The target was a bacterial acylphosphatase, with this sequence: MHCLKAVVKGKVQGVYFRDFTRTQAIRLGLCGYAQNLESGTDVEVIAEGDKDILLEFLKLLRSGPPHAEVQEVEVSWSSTNGNYGDFHIKY

The starting binder was a 122-residue nanobody: EVQVVESGGGLVQPGGSLRLSCAASGFSPSDEVPQMGWYRQAPGNQHERVAIISYPGYTSYPDSVKGRFTISRDNAKNTGYLQMNSLKSEDTAVYYCATFIIYPSYEVLSYWGQGTQVTVSS

Computed backbone of the complex, before any changes:
């Protein structure tokens, strides 16, 4: 099982980005979280699943919901034994 | 109101099999139901994810059950199933079904059943 860590940069806070992300993760059967970062602009996304499904998820993060402006997505990959049982918004 | 009801639990010997069912009802035909999942809790432990199935049919399992458990879904009946093979004593737990519904504006709610007991004992 793979873990994707994505730091999504741009205009992505206050535009339903975390809710959009959770909805897509649930559609794809992914577990993890989305969290607004203290920068005031960026969002951290952690997702666990099959790598091919995580690559599709990453495409969705780069597009974002309407009104979001995704400028950059910093990506890190790791292996995992499954640390999350759901996909939630972390505050 | 959305309702989720599990069935199929029981007592079984190690190495045996059980099939759990999850019936979901009370949502409108236009609701998006992207995911059903099975979770379990043994006394003194937190809930553990056992299996997830998404609408396209993507499945996910933790290593502890992979190759032994199979989740499936009958969308026409809004029913999910968990086939549990090669059962071990450590699989003893209350098993819960969860159904997720997507509402407008990216609102997602989860609905859980009351649980069904699975006991693996010689």
């Amino acid at each position: 099982m793979h873990c994707l860590k994505a730091v999504v940069k741009g205009k992505v806070q206050g535009v339903y980005f975390r809710d959009f992300t959770r909805t897509q993760a649930i559609r794809l059967g992914l577990c993890g979280y989305a969290q607004n970062l203290e920068s005031g602009t960026d969002v951290e996304v952690i997702a666990e699943g099959d790598k091919d499904i995580l690559l599709e998820f990453l495409k969705l993060l780069r597009s974002g919901p309407p009104h979001a402006e995704v400028q950059e997505v910093e990506v890190s990959w790791s292996s995992t034994n499954g640390n999350y049982g759901d996909f939630h918004i972390k505050y | 109101e959305v309702q989720v009801v599990e069935s199929g639990g029981g007592l079984v010997q190690p190495g045996g099999s059980l099939r759990l069912s999850c019936a979901a009802s009370g949502f409108s035909p236009s609701d998006e139901v992207p995911q059903m999942g099975w979770y379990r809790q043994a006394p003194g432990n937190q809930h553990e994810r056992v299996a997830i199935i998404s609408y396209p049919g993507y499945t996910s399992y933790p290593d502890s059950v992979k190759g032994r458990f199979t989740i499936s879904r009958d969308n026409a009946k809004n029913t999910g199933y968990l086939q549990m093979n090669s059962l071990k004593s450590e699989d003893t737990a209350v098993y819960y079904c969860a159904t997720f519904i997507i509402y407008p504006s990216y609102e997602v709610l989860s609905y859980w059943g009351q649980g069904t007991q699975v006991t693996v004992s010689s």

The site centred on the target helix running through Asp19 to Leu28, together with nearby loops. The binder's CDR3 loop lay along this helix, CDR1 met target Ile26 and Arg27, CDR2 reached target Leu28 and Ile53, and the framework rested against target Gly85. Numbering is sequential along each chain and follows no antibody scheme.

All structures and binding effects here were predicted, not measured. Each mutant was made from the working design, meaning the best one up to that point.

## Mutant 1: position 55

The swap p.Tyr55Glu was predicted to leave binding essentially unchanged. This CDR2 tyrosine had only grazed target Arg27, and glutamate made no lasting contact. An opposite charge in the neighbourhood was not enough to produce a salt bridge, and the swap was not kept.

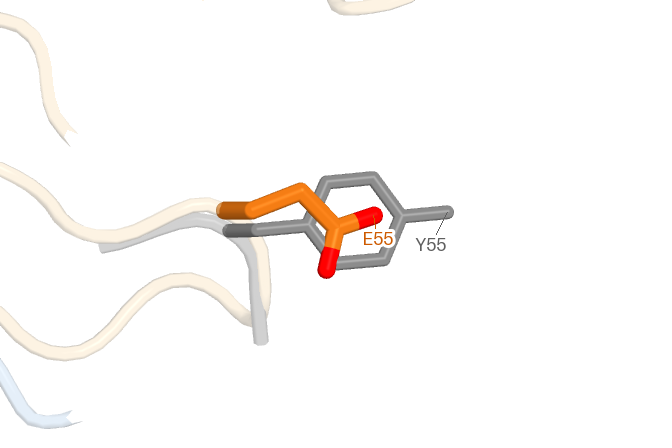
The p.Tyr55Glu swap, with the old side chain gray and the new one orange; target residues, blue in other close-ups, were too distant to draw. Dashes in these pictures mark polar contacts in a single prediction; some don't hold up in repeat predictions, and the text doesn't count them.

## Mutant 2: position 106

The binder bearing p.Tyr106Gly was predicted to engage the target about as tightly as the working design. The CDR3 tyrosine had lain against target Tyr16, Asp19, Phe20, Thr23 and Pro65. Glycine held none of these contacts, and binder Val108 also lost its packing against target Ile26. The contacts did not explain why so much could go at so little cost. Tyrosine stayed.

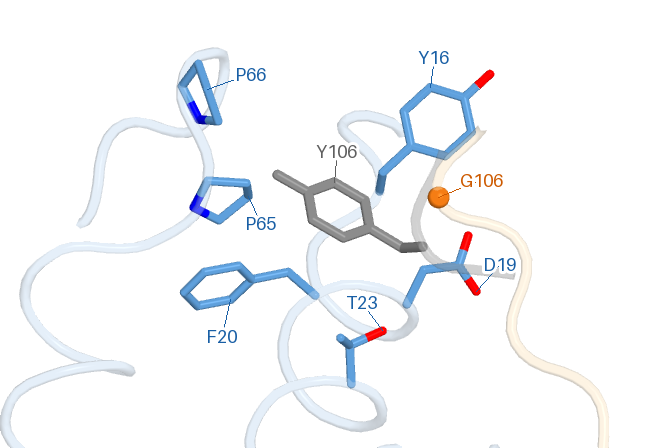
The p.Tyr106Gly swap beside target Tyr16, Asp19, Phe20, Thr23 and Pro65.

## Mutant 3: position 54

For p.Ser54Met, predicted binding was lower. The small CDR2 serine had sat just within reach of target Ile26 through Gly29, at the helix end. The mutant could not be placed confidently on the target, perhaps because methionine needed more room than this spot offered. It was set aside.

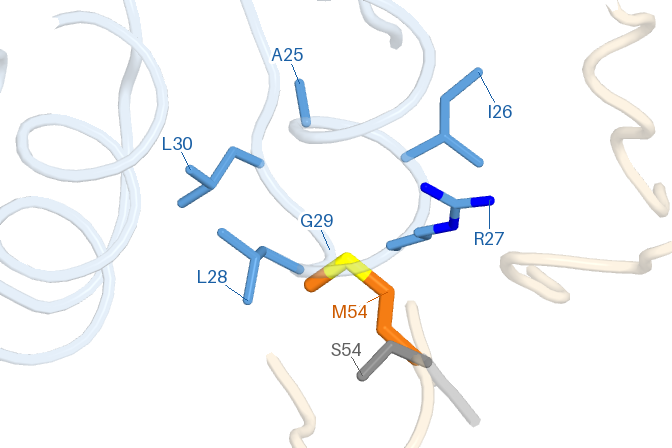
The p.Ser54Met swap, overlaid on the working design's pose, with target Ala25 through Leu30.

## Mutant 4: position 54

In the model, p.Ser54Asp seemed unfavorable to binding. Serine's light touch on the helix end gave way to an uncertain pose. Aspartate and methionine differ greatly in chemistry but are both larger than serine, so crowding was a plausible common cause. Serine was retained.

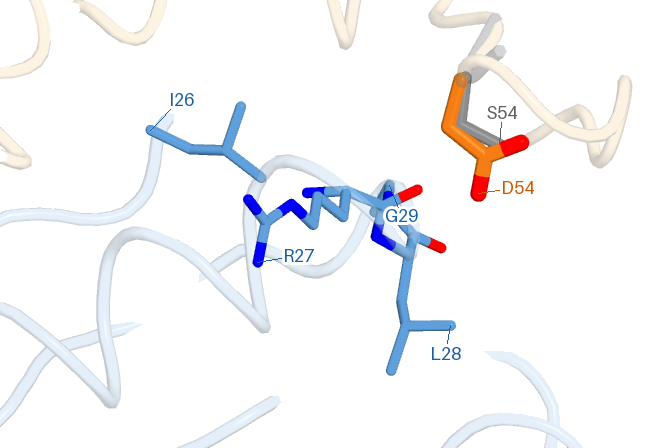
The p.Ser54Asp swap, overlaid on the working design's pose, with target Ile26 through Gly29.

## Mutant 5: positions 102, 106 and 108

Per the model, binding moved downward after p.Ile102His, p.Tyr106Val and p.Val108Glu. In CDR3, Ile102 had leaned on target Thr23 and Arg27, and Tyr106 on the patch around target Phe20. Binder Val108 had touched target Arg22, Thr23 and Ile26, with a backbone hydrogen bond to Arg22. No reliable pose remained. A charge beside the nonpolar Ile26 may have been costly, but no swap could be blamed individually, and all were dropped.

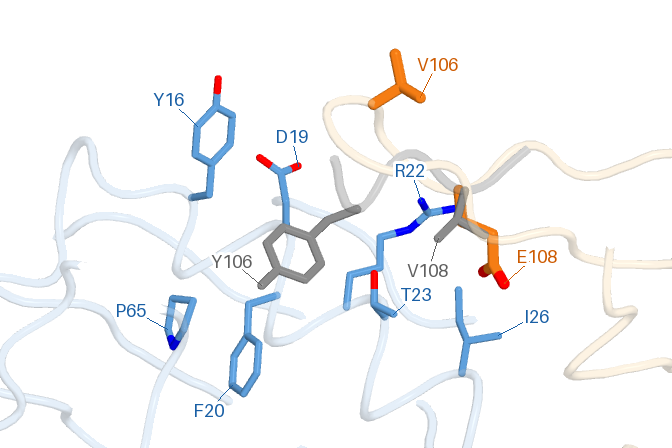
The p.Tyr106Val and p.Val108Glu swaps, overlaid on the working design's pose, near target Phe20, Arg22, Thr23 and Ile26.

## Mutant 6: positions 32, 34 and 35

With p.Glu32Asp, p.Pro34Ile and p.Gln35His, the mutant ranked below the working design in predicted binding. In CDR1, Glu32 had formed a salt bridge with target Arg27, Pro34 had rested on target Ile26 and Arg27, and Gln35 had packed against Ile26 and hydrogen-bonded to its backbone. The mutant's placement was unresolved. Reach, loop shape and hydrogen bonding could each have suffered, and none of the swaps was kept.

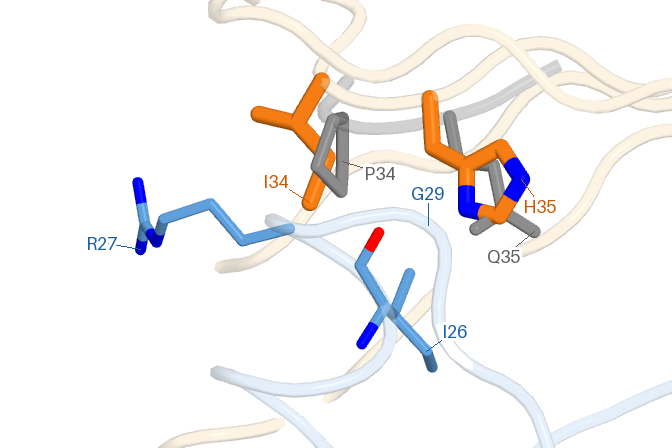
The p.Gln35His and p.Pro34Ile swaps with target Ile26, Arg27 and Gly29.

## Mutant 7: position 60

The swap p.Ser60Asp weakened predicted binding. This CDR2 serine had brushed target Met1 and Gly29, whereas the aspartate mutant had no dependable pose. A charged aspartate side chain cannot donate hydrogen bonds, so it may have been a poor neighbour for the target's backbone carbonyls. It was discarded.

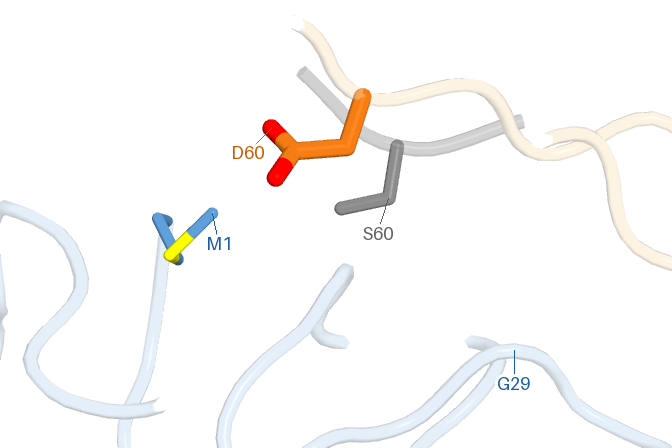
The p.Ser60Asp swap with target Met1 and Gly29.

## Mutant 8: positions 52, 55 and 60

The binder bearing p.Ile52Val, p.Tyr55Ser and p.Ser60Asp was expected to engage the target less tightly than the working design. The original CDR2 contacts were all faint: Ile52 with target Gly29, Cys31 and Gly85, Tyr55 with target Arg27, and Ser60 with target Met1 and Gly29. New contacts could not be assigned with confidence. Aspartate had already been unfavorable alone, so the roles of the other swaps remained unclear. The working design stood.

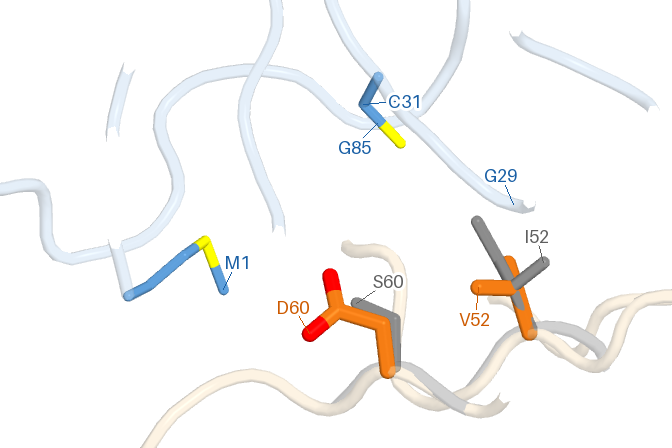
The p.Ser60Asp and p.Ile52Val swaps, overlaid on the working design's pose, with target Met1, Gly29, Cys31 and Gly85.

## Mutant 9: position 60

For p.Ser60Asn, computed binding was higher. Where serine had hardly reached the target, asparagine hydrogen-bonded to the backbone of target Gly29 and Glu48. Binder Asp63 also gained packing against target Asn81.

Asparagine is longer than serine and, unlike the similarly sized aspartate, is neutral and carries a hydrogen-bond donor. That combination probably suited the exposed backbone. This mutant became the working design.

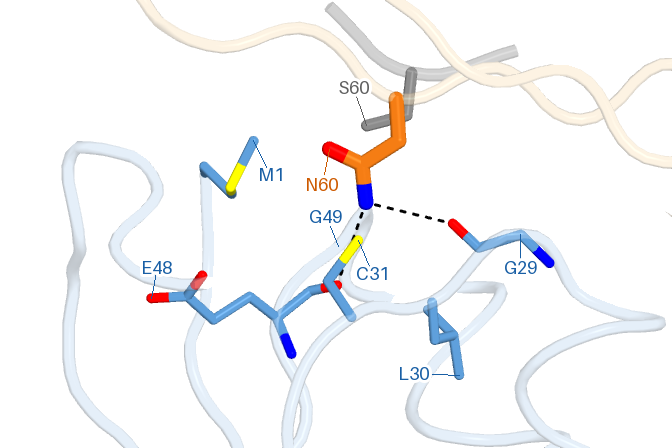
The p.Ser60Asn swap near target Met1, Gly29, Cys31 and Glu48.

## Mutant 10: position 52

Placed in the working design, p.Ile52Ser appeared strongly unfavorable to predicted binding. Binder Ile52 had by now settled against target Gly29, and with serine no convincing pose emerged. Glycine leaves its backbone open to close approach, and a small polar side chain probably could not cover it as isoleucine had. Isoleucine stayed.

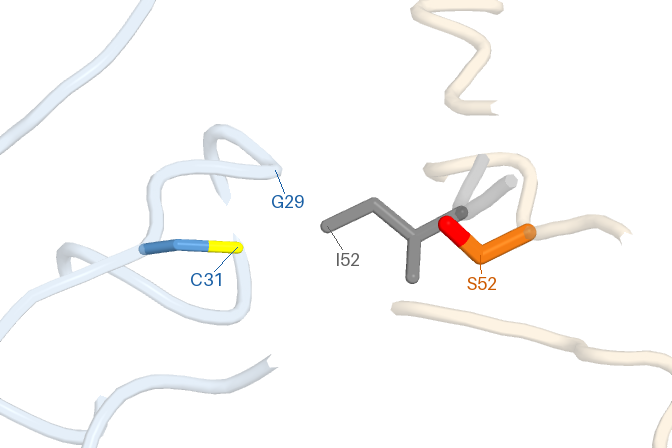
The p.Ile52Ser swap with target Gly29 and Cys31.

## Mutant 11: position 58

Per the model, binding fell after p.Tyr58Trp. The CDR2 tyrosine had contacted both target Leu28 and Ile53, but tryptophan kept only Ile53. Binder Ile52, Asp63 and Tyr106 also lost their packing with target Gly29, Asn81 and Thr23, respectively. The larger ring may have nudged the whole binder, and it was not carried forward.

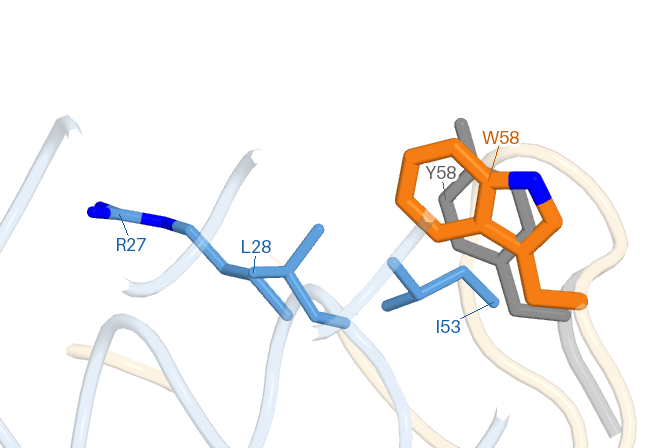
The p.Tyr58Trp swap with target Arg27, Leu28 and Ile53.

## Mutant 12: position 102

With p.Ile102Glu, the mutant ranked far above the working design in predicted binding. Isoleucine had simply packed against target Thr23 and Arg27. Glutamate kept the Thr23 contact and formed a salt bridge with Arg27, a charge pairing that likely drove the gain.

Elsewhere in CDR3, Phe100 regained packing against target Ile26, while Tyr106 picked up target Pro65 and a backbone hydrogen bond to target Thr23. In exchange, binder Glu32 lost its bridge to Arg27, Asn60 its bond to target Glu48, and Asp63 its contact with target Asn81. The arginine had thus changed partners. This mutant became the working design.

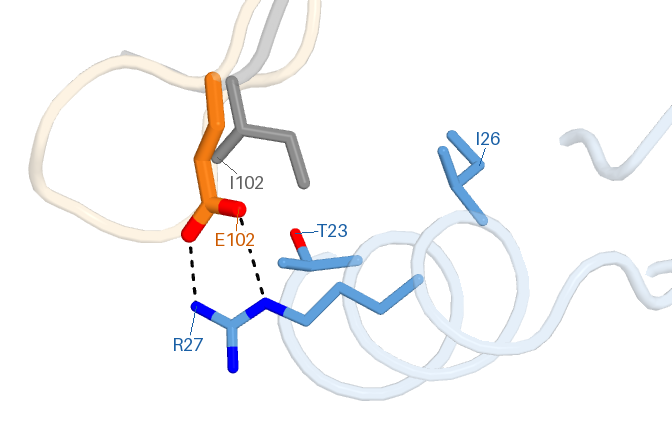
The p.Ile102Glu swap with target Thr23, Ile26 and Arg27.

## Mutant 13: position 100

The swap p.Phe100Tyr left modelled binding about the same. Either ring at this CDR3 position rested on target Ile26, and the added hydroxyl found no steady partner. The working design did not change.

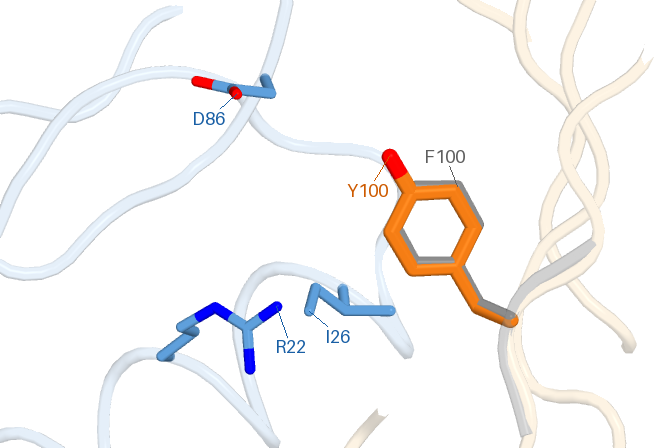
The p.Phe100Tyr swap with target Arg22, Ile26 and Asp86.

## Mutant 14: positions 32, 100 and 106

The binder bearing p.Glu32Gln, p.Phe100Tyr and p.Tyr106Trp was predicted to engage the target more tightly than the working design. Binder Glu32 had been only skimming target Arg27, and glutamine made no stable contact. Binder Tyr100 kept the packing against target Ile26. Like tyrosine, Trp106 covered target Asp19 and Phe20, but it traded the Thr23 hydrogen bond for packing and gave up Pro65. Binder Ser54 lost packing against target Leu28.

The broader tryptophan ring may have fitted the helix better, but it was never tested alone, so the credit belonged to the set. All three swaps entered the working design.

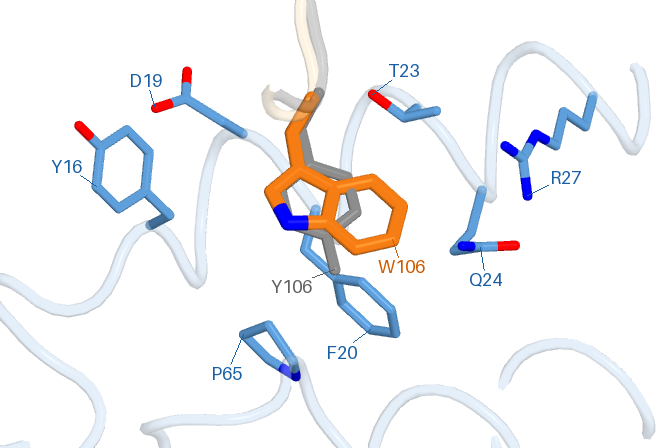
The p.Tyr106Trp swap near target Asp19, Phe20, Thr23 and Pro65.

## Mutant 15: positions 35, 54 and 105

For p.Gln35Ile, p.Ser54Trp and p.Ser105Val together, predicted binding was far lower. No trustworthy pose was found. Isoleucine lacked the amide that presumably bonded binder Gln35 to the backbone of target Ile26, and tryptophan put bulk where Ser54 had skirted the helix end. Binder Ser105, in CDR3, had held no regular contact. The first two swaps were the likelier causes, though neither was isolated, and the set was rejected.

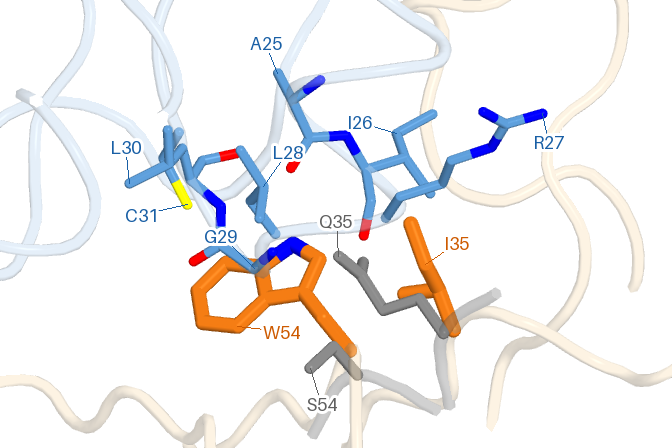
The p.Ser54Trp and p.Gln35Ile swaps, overlaid on the working design's pose, with target Ala25 through Cys31.

## Mutant 16: position 102

In the working design, p.Glu102Asn seemed unfavorable to computed binding. The salt bridge to target Arg27 disappeared, and the shorter, neutral asparagine scarcely reached target Thr23. Glutamate had now outranked both a nonpolar and a polar alternative, suggesting that charge and reach mattered here. It was retained.

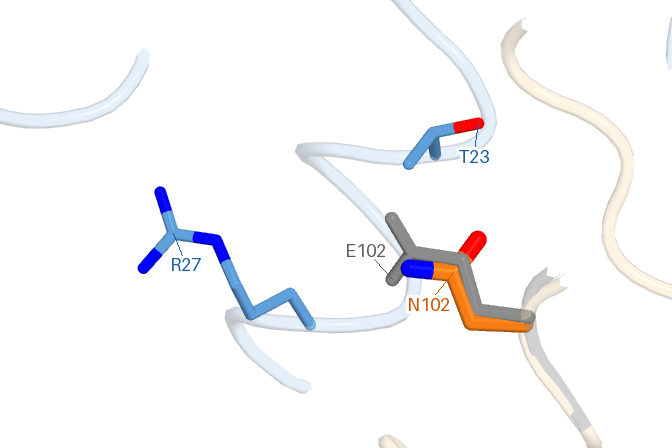
The p.Glu102Asn swap with target Thr23 and Arg27.

## The resulting design

The best design overall was mutant 14, which ranked far above the start in predicted binding. It carried p.Glu32Gln, p.Ser60Asn, p.Phe100Tyr, p.Ile102Glu and p.Tyr106Trp, and its interface was modelled with confidence.

Its sequence was: EVQVVESGGGLVQPGGSLRLSCAASGFSPSDQVPQMGWYRQAPGNQHERVAIISYPGYTNYPDSVKGRFTISRDNAKNTGYLQMNSLKSEDTAVYYCATYIEYPSWEVLSYWGQGTQVTVSS

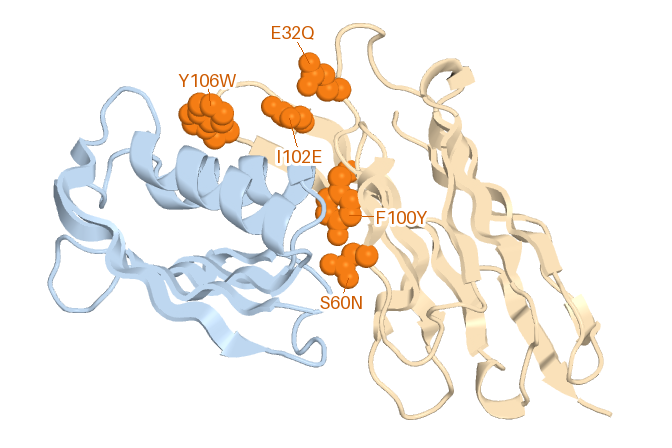
The final complex, with the target pale blue, the binder pale orange and the side chains that differed from the start as orange spheres.

## What the target wanted

Along the helix, the predictions favored glutamate at binder position 102, paired with target Arg27. Around it, binder Pro34, Gln35, Val108 and an aromatic ring at 100 gathered on target Ile26. Tryptophan at 106 belonged to the best combination, although the earlier tolerance of glycine left that position's importance uncertain.

Beyond the helix, they favored partners for exposed backbone: a neutral amide at binder position 60 and a hydrophobic isoleucine at 52, both facing target Gly29. Binder Tyr58 spanned target Leu28 and Ile53, while framework Tyr39 and Arg49, never varied, bonded to the backbone of target Gly85 and Tyr84, respectively.

On the binder, the predictions argued against enlarging Ser54, placing aspartate at 60, shrinking Ile52 to serine, widening Tyr58 to tryptophan, or giving up the salt bridge at 102.